The starting design is a 71-residue helical minibinder that sets the beginning of its second helix against a barstar (barnase inhibitor) domain-containing protein from an unclassified Olsenella.

Target sequence, possibly one domain of the protein: MKKVELRESALGGPEELHALLARELGFPTYYGGNLSALADCLEELAAPTRITLEQDGSRRGDGSWFDRARAVIERSGIQNPTLEVVIHA

Starting binder: MRVSREQAERLYRRMRRRLPPGFRAAARDLVEALRESPASPEEIVEAVAFQHDFSPADEEKLREALEAVLA

Modelled complex:
């Protein structure tokens, strides 16, 4: 099983989140680094994967990029049974 | 705009053929919004691009694909 941890407090912005996921999960080199590309890649994962999101409120704000990424990741975990999503908020 | 589920699926496939990989979720959301929202196509493109954190270049690709299938 692949395990990836996303900590809100450790990520400086959406670029770091996308780079981390692309590296750890082997997204294609043409990966666009947006939330549509993320959703598409997560829905195509074939190997057992757990993504853990650590959201402690240190960067919470209206329209937060982390909140939007979390929503996409959560939806992908519902749609793809090989993907388990764990939220620690 | 009122389109059937089959018409919406046709629009989605036409958009998908015009778009590079990684645009499936955005195209799906956009076509669904066209079925459900009174907003203009231009407003819907902007909203979907914002929701998916599109760059201006990616938003332009989405807009061009929609314009082509609605023309």
């Amino acid at each position: 099983m692949k395990k990836v941890e996303l900590r809100e407090s450790a990520l400086g912005g959406p670029e770091e989140l996308h780079a981390l996921l692309a590296r750890e999960l082997g997204f294609p080199t043409y990966y666009g680094g947006n939330l549509s590309a993320l959703a598409d890649c997560l829905e195509e994962l074939a190997a057992p994967t757990r993504i853990t999101l650590e959201q402690d409120g240190s960067r919470r704000g209206d329209g937060s990029w982390f909140d939007r990424a979390r929503a996409v990741i959560e939806r992908s975990g519902i749609q793809n049974p090989t993907l388990e999503v764990v939220i620690h908020a | 705009m009122r389109v059937s589920r089959e018409q919406a699926e046709r629009l989605y496939r036409r958009m998908r053929r015009r778009l590079p990989p990684g645009f499936r979720a955005a195209a799906r959301d956009l076509v669904e919004a066209l079925r459900e929202s009174p907003a203009s196509p231009e407003e819907i493109v902007e909203a979907v691009a914002f929701q998916h954190d599109f760059s201006p270049a990616d938003e332009e690709k989405l807009r061009e694909a929609l314009e082509a299938v609605l023309a």

The backbone of binder residues 22 to 26 hydrogen-bonds to target Ser36, Ala37 and Asp40. A second patch, binder His52 to Phe54, covers target Asn34 to Ser36, and salt bridges reach target Glu44, Arg68 and Arg75. All structures and binding effects here are computed, and none has been tested experimentally. Each variant is made from the baseline, the best design so far.

## Variant 1: Phe50Tyr/Asp53Trp

Binder Phe50 grazes target Arg68, while Asp53 forms a salt bridge with that arginine and rests against target Leu35. Replacing both is predicted to be very harmful. No reliable binding pose emerges, perhaps because a bulky, neutral indole cannot replace the charge pair, although the tyrosine may contribute.

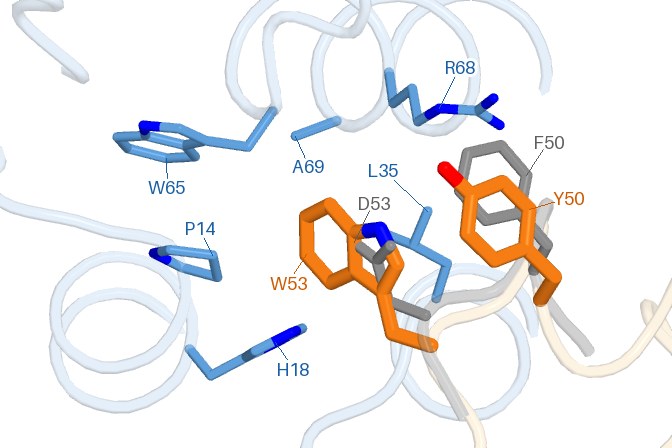
Phe50Tyr/Asp53Trp, with old side chains in gray, new ones in orange and target residues, including Leu35, Trp65 and Arg68, in blue. Each close-up shows one of several predicted models, with close polar atoms joined by dashes; the text follows the consensus of the predictions, so the two can differ.

## Variant 2: Ala25Val/Phe54Gln

Binder Ala25 touches target Ser36 and bonds through its backbone to target Asp40; binder Phe54 lies on target Asn34 and Ser36. With valine and glutamine, predicted affinity is far lower, and the binder's placement becomes uncertain. Crowding by the branched valine and loss of the ring are both plausible causes.

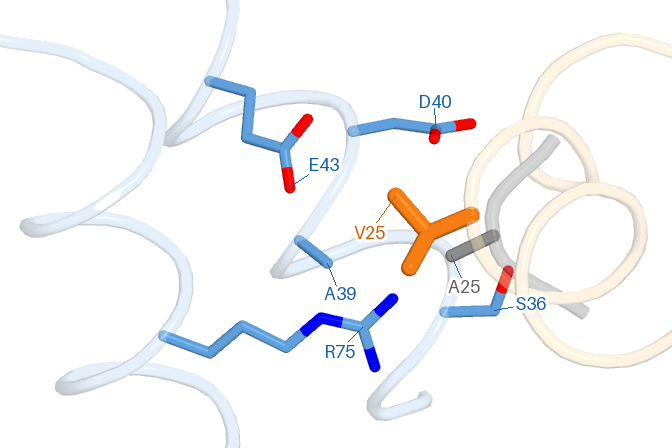
Ala25Val beside target Ser36, Ala39 and Asp40.

## Variant 3: Phe50Asp/Gln51Glu

Both original residues brush target Arg68, and Gln51 also skims target Leu35. The two acids are predicted to be harmless but bring no gain, so the baseline stays. Each makes a backbone hydrogen bond with target Arg68, without a salt bridge, suggesting that these side chains are peripheral.

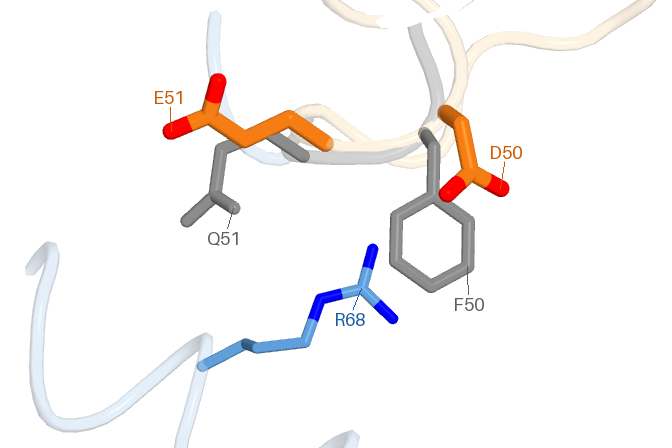
Phe50Asp/Gln51Glu near target Arg68.

## Variant 4: Pro21Ala/Phe54Ser

Binder Pro21 leans on target Tyr30, and Phe54 covers target Asn34 and Ser36. Shrinking both is computed to be strongly unfavorable. Ala21 hardly reaches the tyrosine, Ser54 has no lasting contact, and binder Ala25 leaves target Ser36. New packing by binder Phe50 and His52, on target Arg68 and Leu35 respectively, apparently cannot make up for the two lost rings.

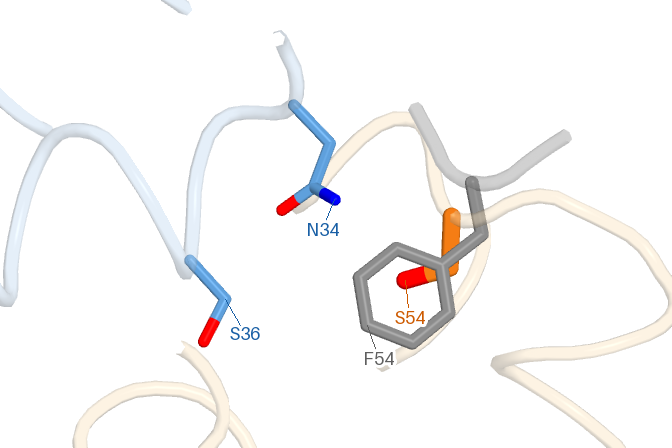
Phe54Ser opposite target Asn34 and Ser36.

## Variant 5: Asp53Ser/Phe54Met

These neighbors in a binder loop supply the salt bridge to target Arg68 and packing along target Asn34 to Ser36. Predicted affinity is much lower after the exchange, and no dependable pose is found. Giving up a charge and a flat ring together may leave the loop poorly anchored.

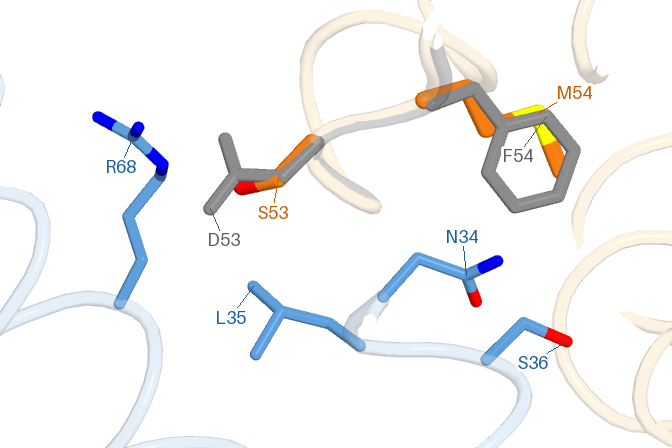
Asp53Ser/Phe54Met overlaid on the baseline pose, with target Asn34, Leu35, Ser36 and Arg68.

## Variant 6: Gly22Lys/Ala25Gly

The backbone of binder Gly22 bonds to target Ser36 and Ala37, while Ala25 meets target Ser36 and Asp40. The pair of mutations is predicted to be severely harmful, leaving the complex ill defined. Lysine may not fit so close an approach, and glycine at 25 may loosen the helix.

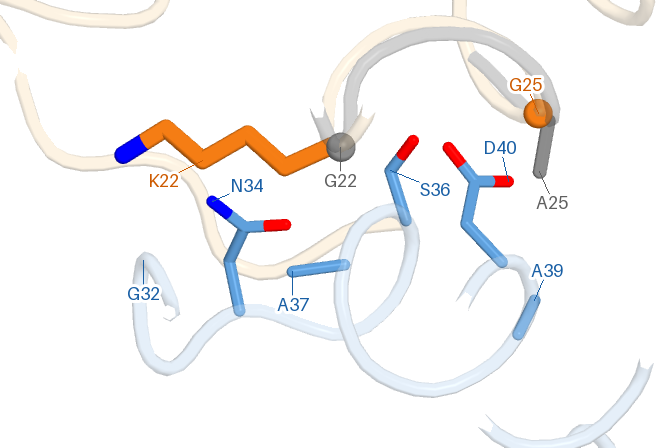
Gly22Lys/Ala25Gly placed on the baseline pose, near target Ser36, Ala37 and Asp40.

## Variant 7: Phe23Met/Asp53Thr

Binder Phe23 uses its backbone to bond to target Asp40, and Asp53 engages target Leu35 and Arg68. This combination is computed to be highly unfavorable. There is no trustworthy pose to inspect, but the missing carboxylate is again a suspect, as is the lost ring at 23.

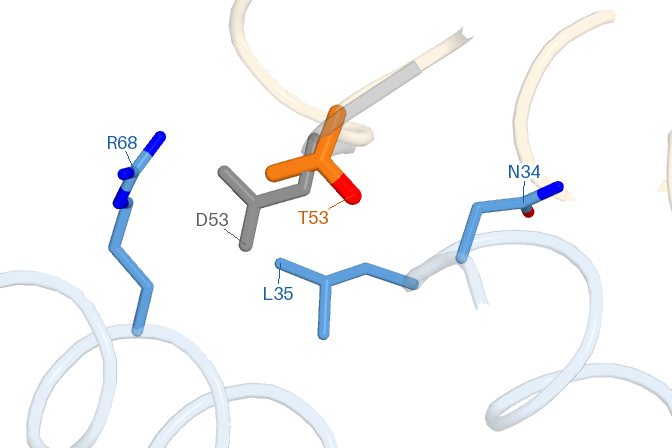
Asp53Thr among target Asn34, Leu35 and Arg68.

## Variant 8: Gly22Gln/His52Phe

Binder Gly22 bonds to target Ser36 and Ala37. Binder His52 bonds to the backbones of target Leu35 and Ser36 and lies against the serine. The variant's predicted affinity is far lower, with no settled pose. A side chain at 22 could obstruct the backbone bonds, though this pair cannot separate the two effects.

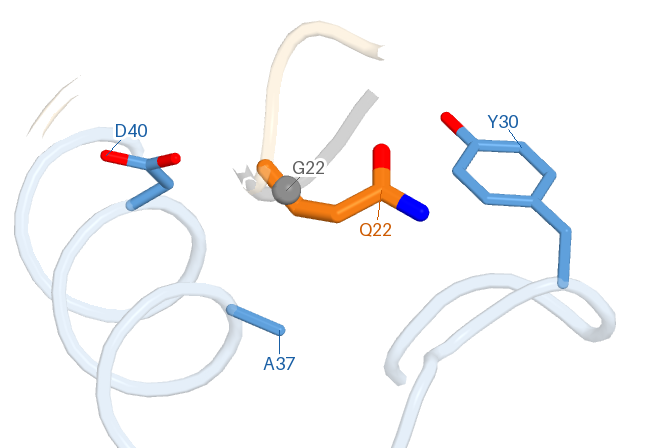
Gly22Gln near target Tyr30, Ala37 and Asp40.

## Variant 9: Ala27Leu/Ser55Asn

Neither Ala27, in the binder's second helix, nor Ser55, in a loop, keeps contact with the target. Mutating them is predicted to be helpful, and both changes enter the baseline. The new residues also stay off the target, but binder Arg28 gains a salt bridge with target Glu43. An indirect adjustment of the helix or loop may be responsible.

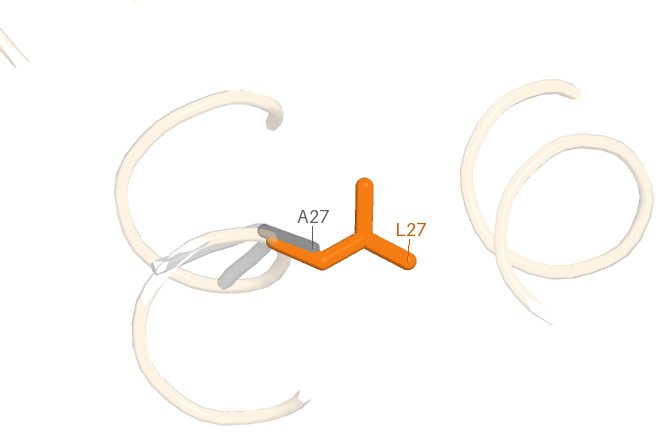
Ala27Leu, with no target residue near enough to show.

## Variant 10: Pro21Gln/Phe50Trp/Phe54Tyr

Binder Pro21 meets target Tyr30, Phe50 now has a backbone bond to target Arg68, and Phe54 covers target Asn34 and Ser36. The triple mutation is computed to be very unfavorable and yields no credible pose. Larger rings may fit poorly, or the loop may miss proline's rigidity.

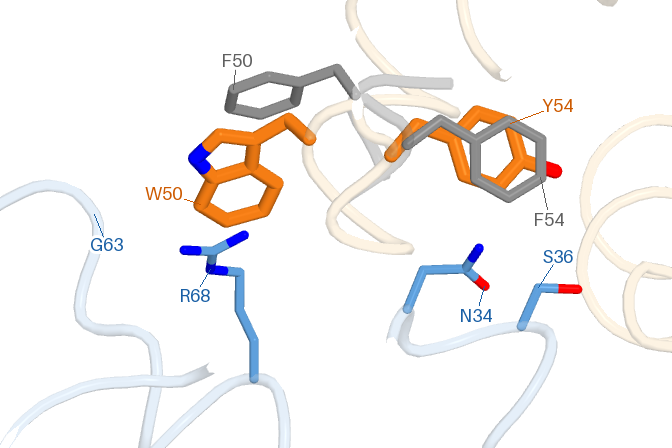
Phe50Trp/Phe54Tyr with target Asn34, Ser36, Gly63 and Arg68.

## Variant 11: Ala26Val/Phe54Met

Binder Ala26 makes a backbone bond to target Ser36, which Phe54 touches along with target Asn34. Predicted affinity is lower for this variant. Val26 keeps the bond and adds packing on the serine, but Met54 touches only the asparagine, which loses its hydrogen bond to binder Asp58. A flexible chain seems to cover this patch less well than a ring, though valine may share the cost.

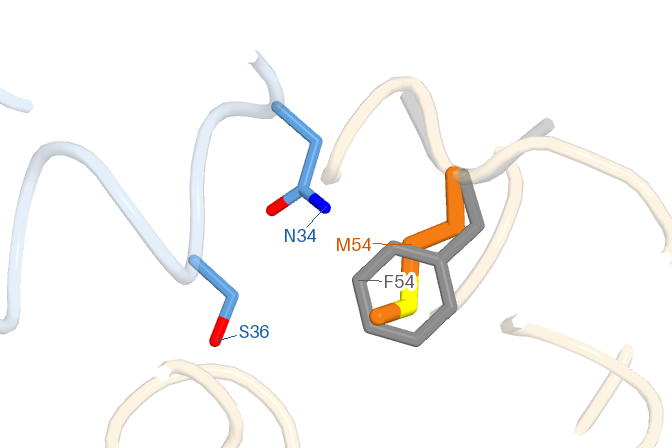
Phe54Met beside target Asn34 and Ser36.

## Variant 12: Ala25Leu/His52Asp

Both original residues press against target Ser36, with backbone bonds from Ala25 to target Asp40 and from His52 to target Leu35. The substitutions are predicted to be very harmful, and the pose is unresolved. Leucine may be too large, and aspartate would bring a charge beside the target's nonpolar Leu35.

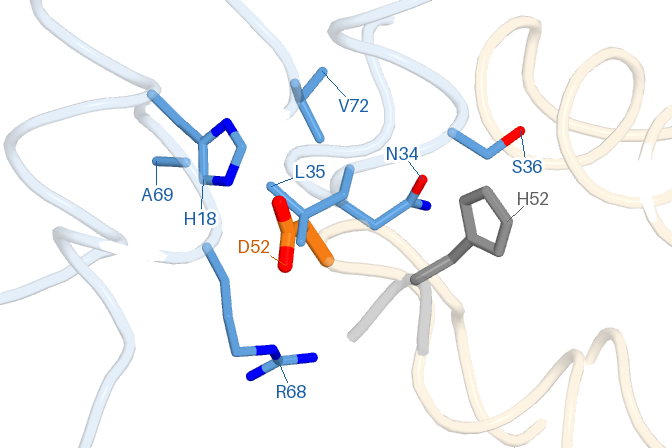
His52Asp superimposed on the baseline pose, near target Leu35, Ser36, Arg68 and Val72.

## Variant 13: Gly22Leu/His52Phe

Binder Gly22 and His52 together hydrogen-bond along target Leu35 to Ala37. With leucine and phenylalanine, predicted affinity is much lower and no convincing complex forms. Charged, polar and nonpolar replacements of Gly22 have now all accompanied large predicted losses. This suggests a need for glycine's size or backbone freedom, although none was made alone.

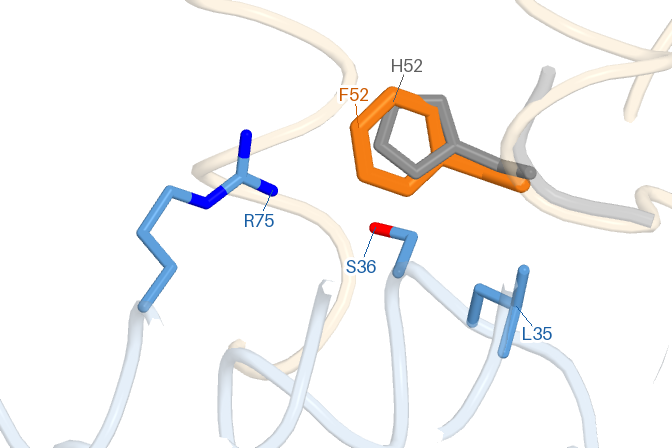
His52Phe overlaid on the baseline pose, with target Leu35, Ser36 and Arg75.

## Variant 14: Met1Pro/Phe23Tyr/Asp58Asn

Binder Met1 has no persistent target contact, Phe23 bonds through its backbone to target Asp40, and Asp58 bonds to target Asn34. Together the mutations are computed to be favorable, and all three are carried forward. Tyr23 and Asn58 keep the same bonds and Pro1 adds none, so the contacts do not explain the gain.

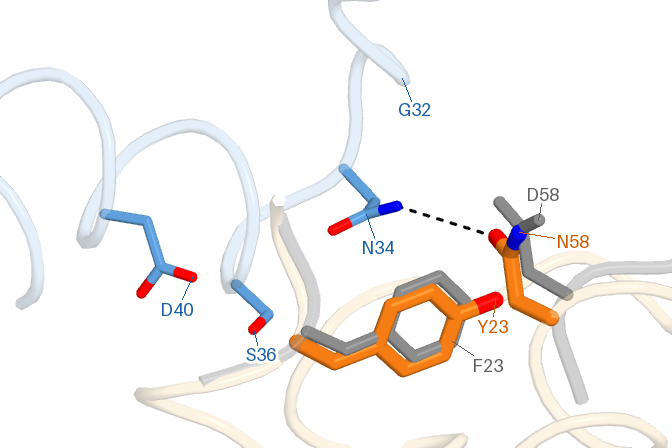
Phe23Tyr/Asp58Asn with target Gly32, Asn34, Ser36 and Asp40.

## Variant 15: Arg24Met/Ala26Tyr

Binder Arg24 lies against target Asp40 and Glu44 and forms salt bridges with both, while the Ala26 backbone bonds to target Ser36. The change is predicted to be strongly harmful, and the binder cannot be placed reliably. Methionine cannot pair with the acids, and tyrosine probably crowds the helix's close approach.

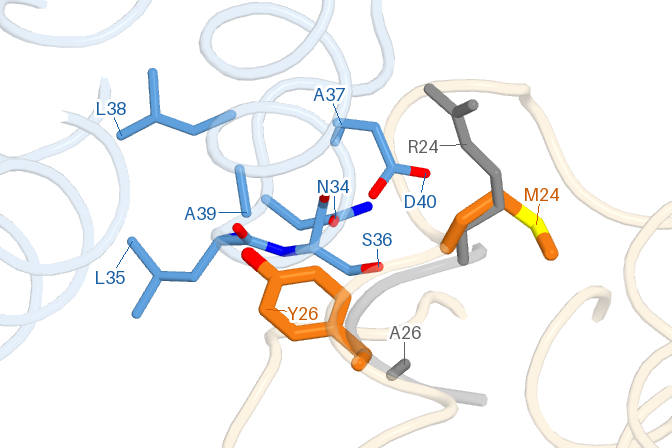
Arg24Met/Ala26Tyr placed on the baseline pose, along target Asn34 to Asp40.

## Variant 16: His52Phe/Asn58Asp

Binder His52 bonds to the backbones of target Leu35 and Ser36. Asn58, which here reverts to aspartate, bonds to target Asn34. Predicted affinity is higher, and this becomes the baseline.

Phe52 gives up the bond to the serine, keeps the one to the leucine, and nestles against target Leu35, Ser36 and Val72. Asp58 retains its bond. Binder Phe50 gains packing and a backbone bond with target Arg68, while Ala25 loses its packing on target Ser36. Better nonpolar contact is a likely reason, although the reversion may contribute. The result also points to the Gly22 mutations as the trouble in variants 8 and 13.

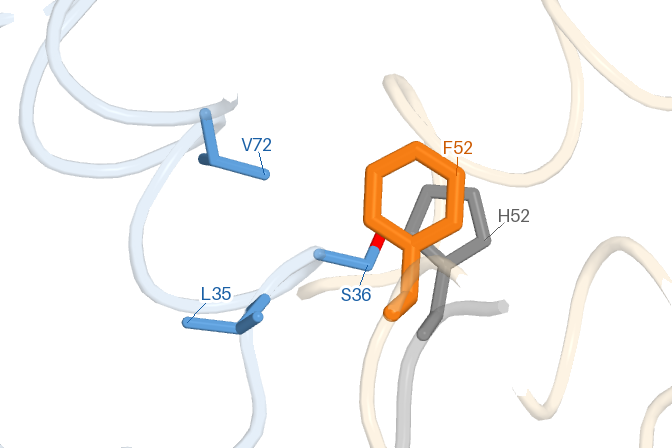
His52Phe with target Leu35, Ser36 and Val72.

## Variant 17: Ala26Val/Phe52Trp

Binder Ala26 bonds to target Ser36, and Phe52 sits against target Leu35, Ser36 and Val72. Enlarging both is computed to be highly unfavorable. Trp52 keeps the same partners, and binder Val26 and Ala25 gain packing on the serine. However, binder Asp29 loses its salt bridge to target Arg75, and Phe50 its packing on target Arg68. The added bulk may shift the binder away from these outer contacts.

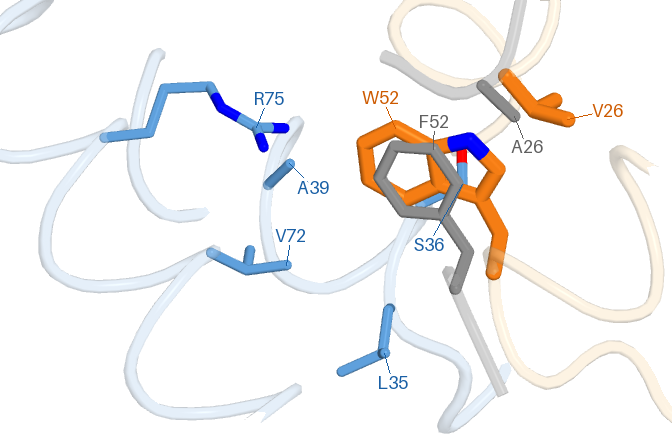
Ala26Val/Phe52Trp among target Leu35, Ser36, Val72 and Arg75.

## Variant 18: Tyr23Phe/Ala25Gly

Binder Tyr23 and Ala25 both make backbone hydrogen bonds to target Asp40. Without the hydroxyl and the methyl, predicted affinity is far lower, and neither position holds a stable target contact. Since Phe23 made its bond in earlier baselines, fraying of the helix by glycine is the likelier cause.

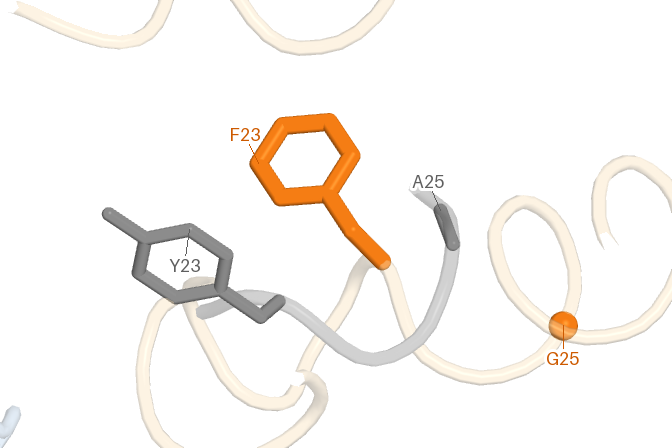
Tyr23Phe/Ala25Gly, with the old binder overlaid on the new pose and no target residue near enough to show.

## What the target favors

The best design is variant 16, carrying Met1Pro/Phe23Tyr/Ala27Leu/His52Phe/Ser55Asn. Its predicted affinity is far higher than that of the starting design, and its interface is modeled with confidence.

Final binder: PRVSREQAERLYRRMRRRLPPGYRAALRDLVEALRESPASPEEIVEAVAFQFDFNPADEEKLREALEAVLA

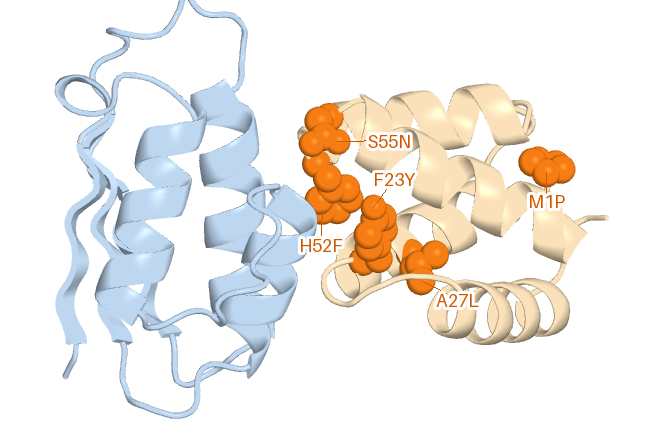
The final complex, with the target in pale blue, the binder in pale orange and side chains that differ from the start as orange spheres.

The predictions favor a binder that presents the first turn of a helix to target Ser36 and Asp40, where exposed backbone amides suit a hydroxyl and a carboxylate. That fit goes with glycine at binder position 22 and alanines at 25 and 26, with Pro21 against target Tyr30. Complementary charges surround it: binder Arg24 pairs with target Asp40 and Glu44, Arg28 with target Glu43, Asp29 with target Arg75, and Asp53 with target Arg68.

In the second patch, the models favor phenylalanine at binder position 52, against target Leu35 and Val72, and at 54, over target Asn34 and Ser36. Aspartate or asparagine at 58 supplies a hydrogen bond to target Asn34, and binder positions 50 and 51 tolerate acids in the starting design.

The predictions argue against any side chain at 22, extra bulk at 25 or 26, glycine at 25, loss of charge at 24 or 53, aspartate or tryptophan at 52, and replacement of Pro21 or Phe54. Because every variant combines mutations, each of these single-position preferences remains an inference.